Engineer: The target is 5-formyltetrahydrofolate cyclo-ligase from Gammaproteobacteria: MTASERKEEQRRELIRRRLALDEGQRERADAAISGAVRRLVDELDFGIIAGFVAHRGEPDLSAALSWLDEEDRAVLLPVVRDLDMHFRRWRPDAAMKANRFGIPEPVGSEGFAPAQIDLVLMPLVGFAADGARLGMGAGFYDRAFAFRHGRPDDLPRLVGVAYAVQEAESLPVDDWDVPLDGIITEQGLRWFE

The starting minibinder is: MSKEFLEIIEKKLEEKIKIVKEKIKILKAKGISKASPEGDKALLMLLYLKRQLREVRKELKKQ

Folding the sequences together gives this model.
């Protein structure tokens, strides 16, 4: 079995675990995750934060993103163009349009370069204790943040957001995969290294 | 980068932050919403300058 086939098999299993959570489990986990995001941003005084709109059972960051906007942080959301990912300013009343994947994107706002961001909250399918991350396989985050390779102390901080059931014992890693600096689950924040 | 050079940048950033904070006060006094284009630009400049100051101060601690 190739590395690509192992990734696909693990992806299916981890997505199944994520989708199996019931509504009550999700609500409690999402509240804990949002609390952890707020604490992280406050403790490190991050100003420009990239989040995401939950898709296919991902954690719902709505409460955290709204709080960040209320507390005078700049919230960004991803915008996909061709094979690349860009980031645009978001506010709760922003005009939104679904991209080709069905994910809402802010319309008409200013674009931001990845290097301008303090904290990136990254969706993922799975993670491992060594900081390995498994995404949907399109490589958007890996390409956008490739400049972070070999620069572990640079901004942005790359923090995955996931449910605890999405932890795998090990994950296949390609040379171009950008590793996580940390992970937030309903169990709290964990820094890798 | 020398400590003296970093201290010059720190002081310049502190001065720029004061100017942007005063601009925000002026916008508020005129009733210009922080969600308006002008208000949002001022916020983003402040956040950018604060980030740069934080990075310079981290570098100064290494000296």
């Amino acid at each position: 079995m190739t590395a690509s086939e192992r990734k696909e098999e693990q992806r299916r299993e981890l997505i199944r675990r994520r989708l199996a959570l019931d509504e009550g489990q999700r609500e409690r986990a999402d509240a804990a995750i949002s609390g952890a995001v707020r604490r992280l941003v406050d403790e490190l005084d991050f100003g420009i934060i990239a989040g995401f709109v939950a898709h296919r059972g991902e954690p719902d960051l709505s409460a955290a993103l709204s709080w960040l906007d209320e507390e005078d942080r700049a919230v960004l959301l991803p915008v996909v163009r061709d094979l690349d990912m860009h980031f645009r300013r978001w506010r709760p009343d922003a005009a939104m349009k679904a991209n080709r994947f069905g994910i809402p994107e802010p319309v008409g706002s200013e674009g931001f370069a990845p290097a301008q961001i303090d904290l990136v909250l990254m969706p993922l399918v799975g993670f491992a204790a060594d900081g390995a991350r498994l995404g949907m396989g399109a490589g958007f985050y890996d390409r956008a943040f490739a400049f972070r390779h070999g620069r572990p102390d640079d901004l942005p901080r790359l923090v995955g957001v996931a449910y605890a059931v999405q932890e795998a014992e090990s994950l296949p890693v390609d040379d171009w995969d950008v590793p996580l600096d940390g992970i937030i689950t309903e169990q709290g924040l964990r820094w890798f290294e | 980068m020398s400590k003296e050079f970093l201290e010059i940048i720190e002081k310049k950033l502190e001065e720029k932050i004061k100017i942007v904070k005063e601009k925000i006060k002026i916008l508020k006094a005129k009733g210009i919403s922080k969600a308006s284009p002008e208000g949002d630009k001022a916020l983003l400049m402040l956040l950018y300058l604060k980030r740069q100051l934080r990075e310079v101060r981290k570098e100064l601690k290494k000296q």

Analyst: Every structure and binding effect here is a computational prediction, not a measurement.

Engineer: Binder Tyr48 has no steady contact, while Arg51 salt-bridges target Asp118 and hydrogen-bonds to the Ala115, Gln116 and Ile117 backbone. Might the Y48F, R51H mutant bind more poorly?

Analyst: No, it should bind better, and becomes the working design. Phe48 packs against target Ile48, Phe112 and Gln116, a largely nonpolar patch that may prefer a ring without the hydroxyl. His51 hydrogen-bonds to Ala115, Gln116 and Asp118.

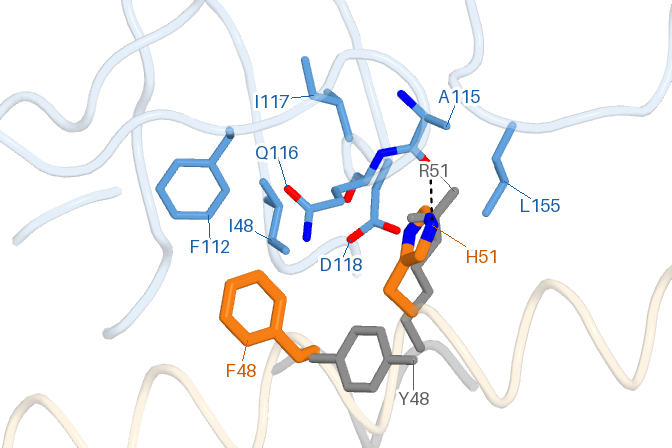
Y48F and R51H (old side chains gray, new orange) with target Ile48, Phe112, Gln116 and Asp118 (blue). Dashes in these pictures mark polar contacts in a single prediction; the description keeps to bonds found in a majority of the models.

Engineer: Binder Lys34 bonds to target Glu70's backbone and pairs with Asp72, which binder Leu43 also touches. Characterise K34A with L43M.

Analyst: Very unfavourable: no reliable complex is predicted. Losing the salt bridge may matter, but the mutations can't be separated.

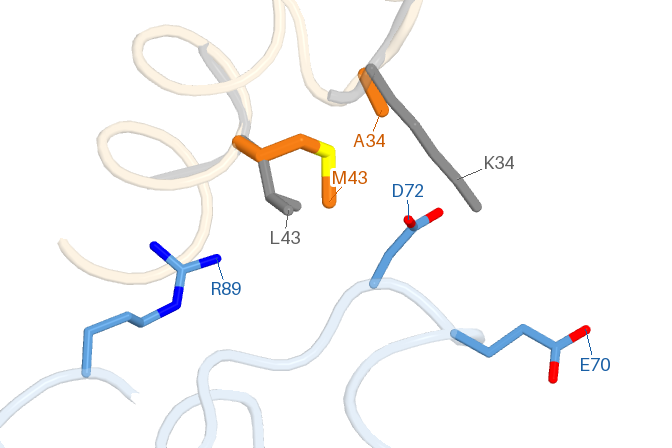
K34A and L43M overlaid on the earlier pose, with target Glu70 and Asp72.

Engineer: Binder Leu47 rests against target Gly47, Ile48, Arg73 and Ala74. How would binding shift with L47N?

Analyst: It would likely weaken sharply, with no dependable placement. A polar amide probably sheds water here without adequate compensation.

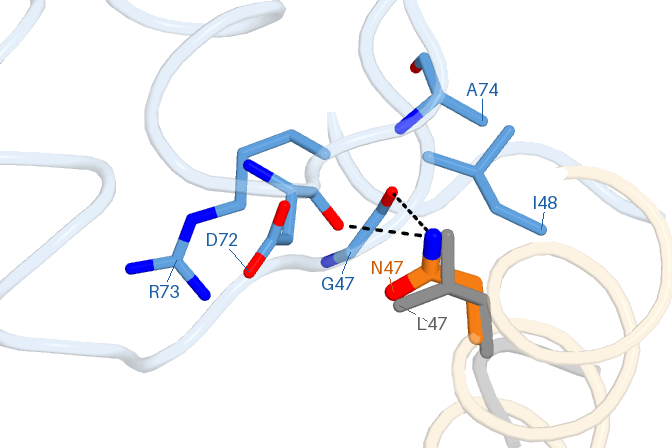
L47N beside target Gly47, Ile48, Arg73 and Ala74.

Engineer: Binder Asp40 salt-bridges target Arg89 and Arg91, near Glu110. Might D40S bind more poorly?

Analyst: Yes, far poorer binding is expected, with no clear docking. The arginine pair seems to need a negative charge, which serine lacks.

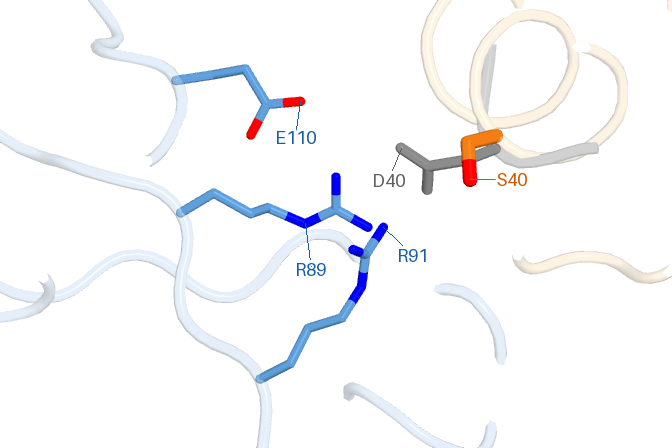
D40S overlaid on the earlier pose, with target Arg89, Arg91 and Glu110.

Engineer: Binder Arg54 pairs with target Asp118 and bonds to Asp45's backbone; binder Lys62 pairs with Asp154. Characterise R54E with K62T.

Analyst: Predicted binding suffers badly, leaving the placement uncertain. Both salt bridges are forfeited, and glutamate probably repels the aspartates.

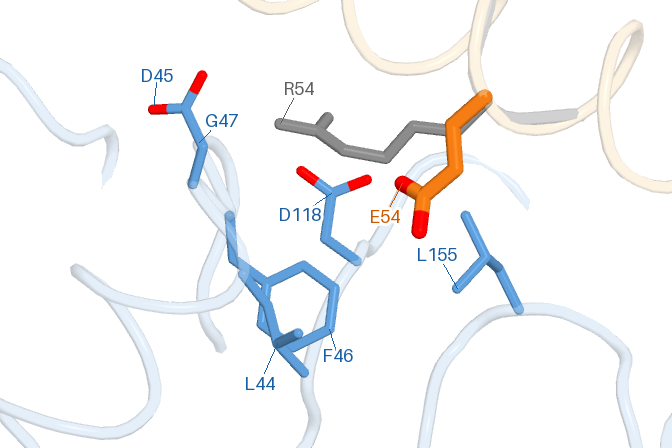
R54E overlaid on the earlier pose, with target Asp45 and Asp118.

Engineer: Ala35, in the binder's loop, has no steady partner. How would binding shift with A35V?

Analyst: It would probably not shift, so alanine stays. Valine only grazes target Arg91, apparently adding little.

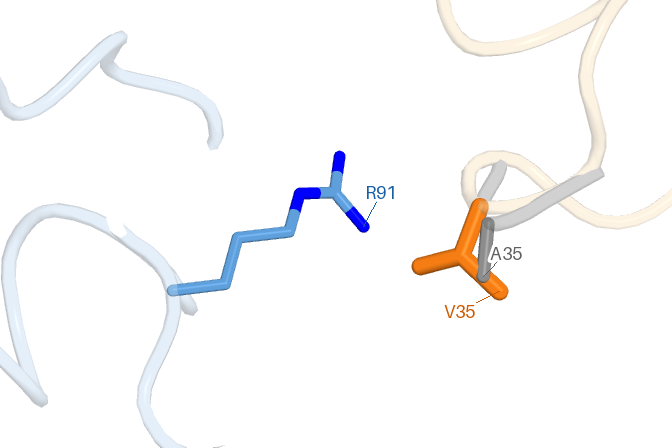
A35V beside target Arg91.

Engineer: Binder Leu43 touches target Asp72, and Leu47 the patch around Ala74. Might L43H with L47V weaken binding?

Analyst: Yes, a large loss is expected, with no convincing complex. Histidine adds polarity and valine shortens reach; either could spoil the packing.

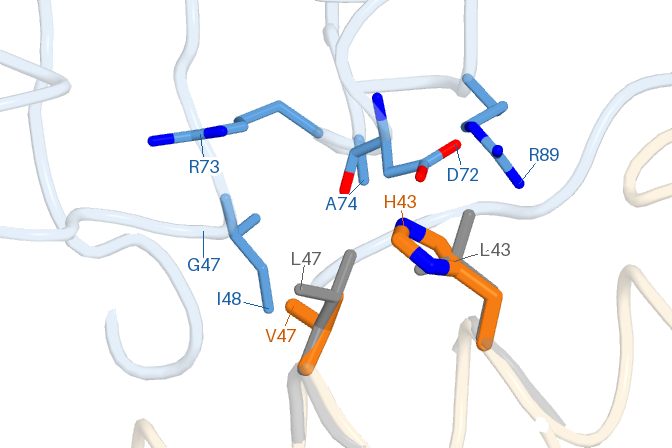
L43H and L47V overlaid on the earlier pose, with target Ile48, Asp72 and Ala74.

Engineer: Binder Leu47 covers that same patch, while Glu55 brushes target Leu155. Characterise L47I with E55H.

Analyst: Strongly unfavourable: the prediction finds no settled arrangement. Isoleucine is also hydrophobic, so leucine's shape may matter, though E55H could contribute.

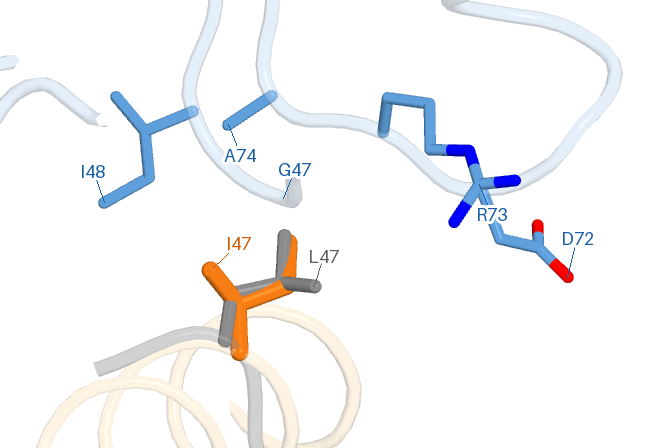
L47I beside target Gly47, Ile48 and Ala74.

Engineer: Binder Asp40 pairs with target Arg89 and Arg91, His51 bonds to Asp118, and Lys58 touches Asp153 and pairs with Asp154. How would D40E, H51R and K58I shift binding?

Analyst: It would probably strengthen, making this the working design. Glu40 keeps both salt bridges, Arg51 regains one with Asp118, and Ile58 meets target Leu155. Binder Leu44 also picks up target Phe112. Added hydrophobic contact may help, but no mutation earns sole credit.

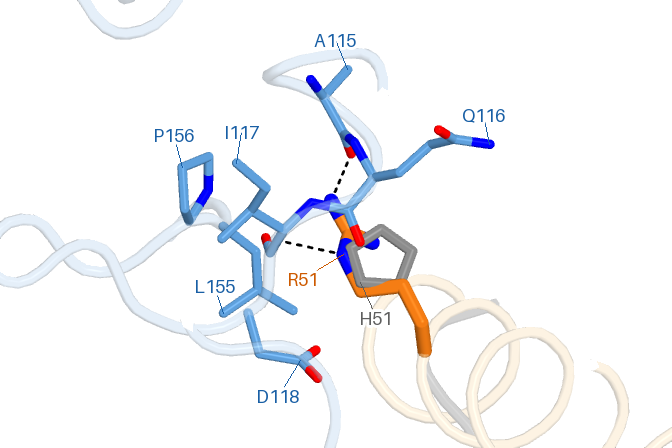
H51R beside target Gln116, Asp118 and Leu155.

Engineer: Binder Leu44 now touches target Phe112, and Arg51 engages Ala115 through Asp118. Might the L44V, R51N mutant bind more poorly?

Analyst: Yes, much poorer binding is expected, without a trustworthy pose. Both shorter side chains may fall short of their partners.

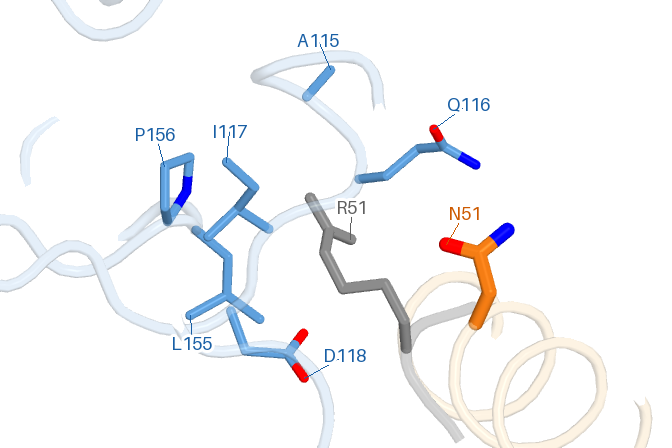
R51N beside target Ala115, Gln116 and Asp118.

Engineer: Binder Leu43, Leu47 and Arg51 contact target Asp72, Ala74 and Asp118, respectively. Characterise L43I, L47D and R51H together.

Analyst: Modelled binding suffers greatly, and no credible complex forms. Burying aspartate's charge is the likeliest cause, since His51 was tolerated earlier.

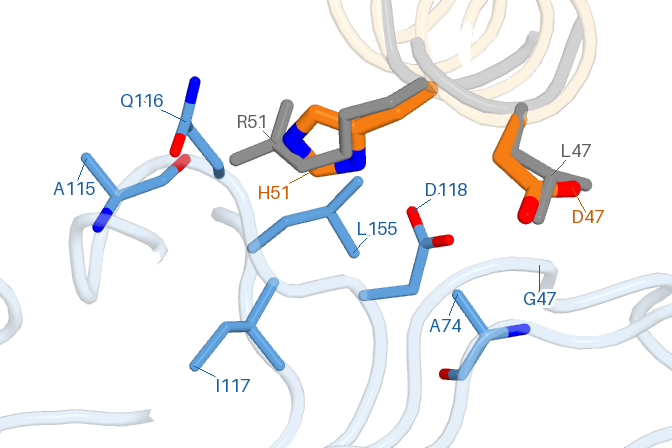
L47D and R51H overlaid on the earlier pose, with target Gly47, Ala74 and Asp118.

Engineer: Binder Glu40 holds the target's arginine pair, and Arg54 contacts Asp45, Phe46, Asp118 and Leu155. How would E40Q with R54K shift binding?

Analyst: It would likely weaken. The binder docks differently, with Gln40 meeting target Arg157 and Trp191, and Lys54 lacking a steady partner. Losing the acid or arginine's broad hydrogen-bonding group may release the original pose.

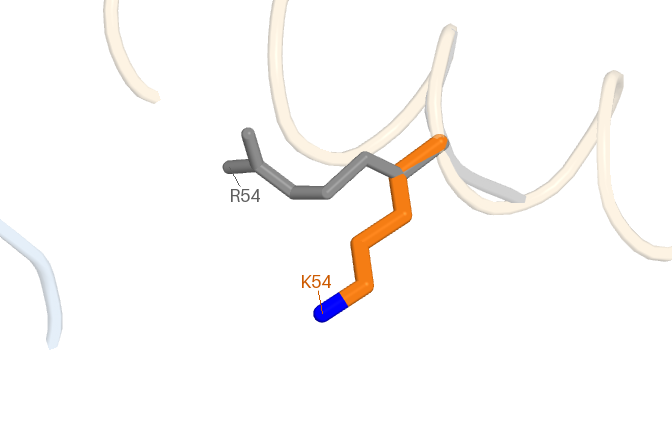
R54K with the old binder overlaid on the new pose, and no target residue near enough to draw.

Engineer: Binder Leu43 leans on target Asp72, and Ile58 on Leu155. Might L43Q with I58R bind more poorly?

Analyst: Yes, a steep drop is expected, with docking unresolved. Both mutations put polar groups at packing positions, and either may be responsible.

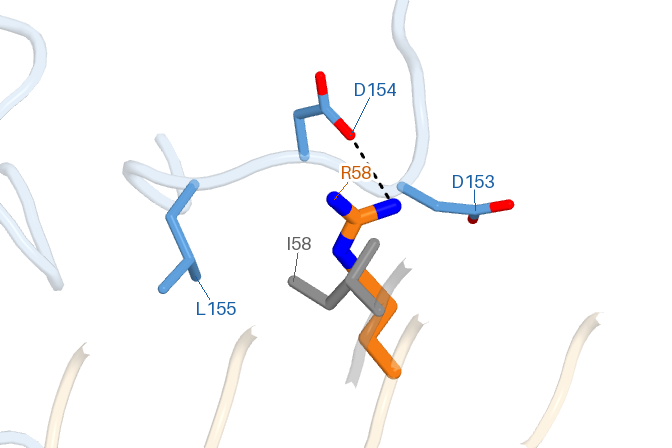
I58R beside target Asp153, Asp154 and Leu155.

Engineer: Characterise L43R alone, replacing the leucine against target Asp72.

Analyst: Very unfavourable for predicted binding. Arg43 scarcely contacts Asp72, despite their opposite charges. Lost packing and repulsion from nearby target Arg89 and Arg91 could explain this.

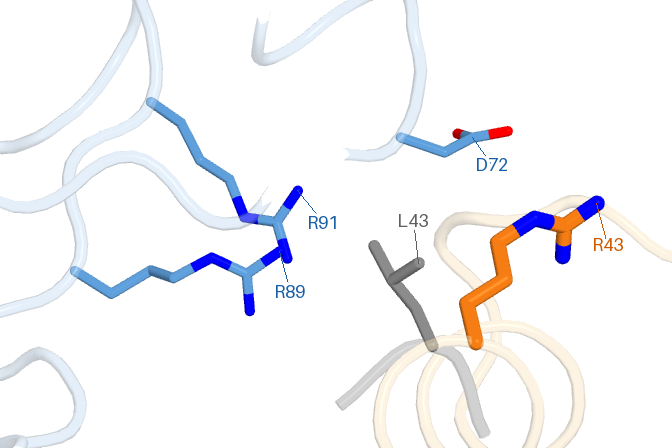
L43R with target Asp72, Arg89 and Arg91.

Engineer: Binder Arg51 salt-bridges target Asp118 and bonds to the backbone just before it. How would binding shift with R51H alone?

Analyst: It would probably strengthen, and this becomes the working design. His51 hydrogen-bonds to Asp118 and the Ala115 and Gln116 backbone, and packs against Ile117, while binder Ile58 gains target Asp153. The compact ring may fit better, suggesting the earlier triple mutant's gain came from D40E, K58I or both.

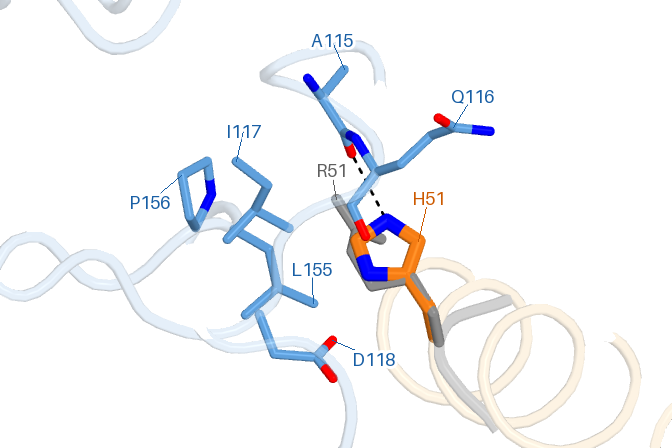
R51H beside target Ala115, Gln116, Ile117 and Asp118.

Engineer: Binder Leu43 touches target Asp72, Leu47 the Ala74 patch, and Phe48 Gln116. Might the L43F, L47A, F48M mutant bind more poorly?

Analyst: Yes, poorer binding is expected. Phe43 spreads onto target Arg73 and Ala74, and Met48 reaches Ile48 and Phe112, but Ala47 retains only Ile48. The neighbours may only partly replace leucine's packing.

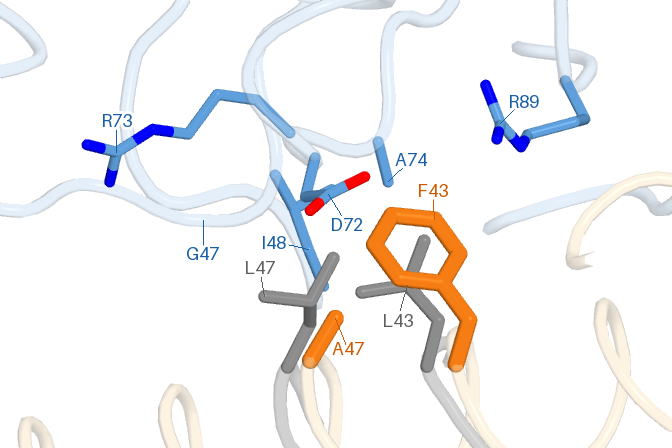
L43F and L47A with target Ile48, Asp72, Arg73 and Ala74.

Engineer: Binder Leu47 lies against target Gly47, His51 against Gln116, and Ile58 against Asp153 and Leu155. Characterise L47Y, H51R and I58K.

Analyst: Severely unfavourable, with no reliable placement predicted. Arg51 and Lys58 both occur in earlier working designs, so crowding by tyrosine is the main suspect.

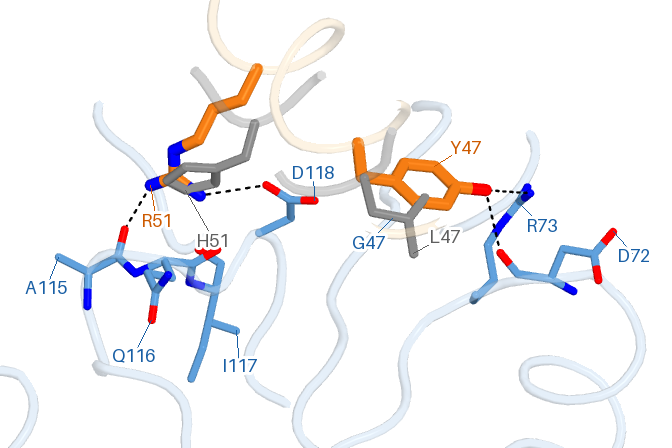
L47Y and H51R with target Gly47, Arg73, Gln116 and Asp118.

Engineer: Binder Arg54 pairs with target Asp118, and Ile58 touches Asp153 and Leu155. How would R54Y with I58E shift binding?

Analyst: It would likely weaken greatly, leaving no well-defined complex. Tyrosine can't keep the salt bridge, and glutamate may repel target Asp153 and Asp154.

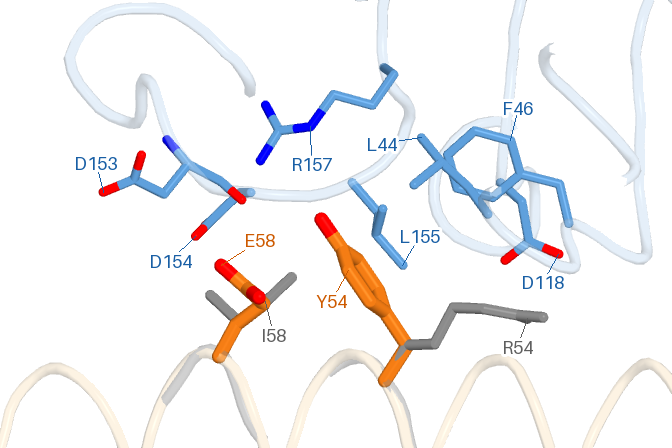
R54Y and I58E overlaid on the earlier pose, with target Asp118, Asp153, Asp154 and Leu155.

Engineer: Which design is best overall?

Analyst: The working design with D40E, Y48F, R51H and K58I, predicted to bind far better than the start: MSKEFLEIIEKKLEEKIKIVKEKIKILKAKGISKASPEGEKALLMLLFLKHQLREVRIELKKQ

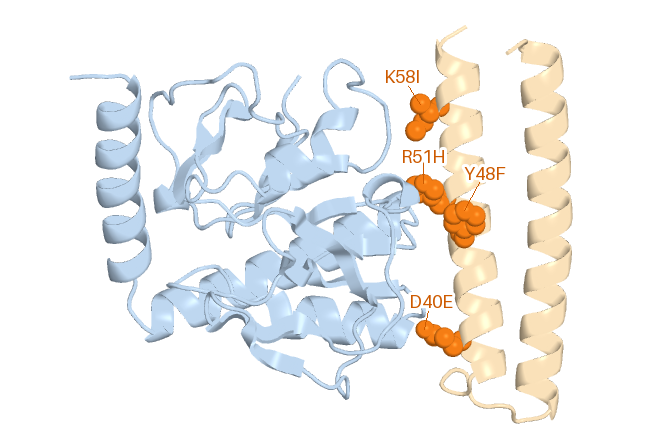
The final complex, with the target pale blue, the binder pale orange and mutated side chains as orange spheres.

Engineer: What does this target want from a binder?

Analyst: The predictions favor a helix with a hydrophobic centre flanked by matched charges. Centrally, they favor binder Leu43 against target Asp72, Leu44 against Phe112, Phe48 against Gln116, and especially Leu47 against Gly47, Ile48, Arg73 and Ala74.

On one side, they favor an acid at binder position 40 for target Arg89 and Arg91, with loop Lys34 reaching Asp72. On the other, they favor binder His51 and Arg54 around target Asp118, Ile58 on Leu155, and Lys62 by Asp154. Among these positions, only 40, 43, 47 and 51 have support from single mutations.

They argue against polar or reshaped side chains at 47, arginine at 43, a neutral residue at 40, and acids at 54 or 58, facing the target's aspartates.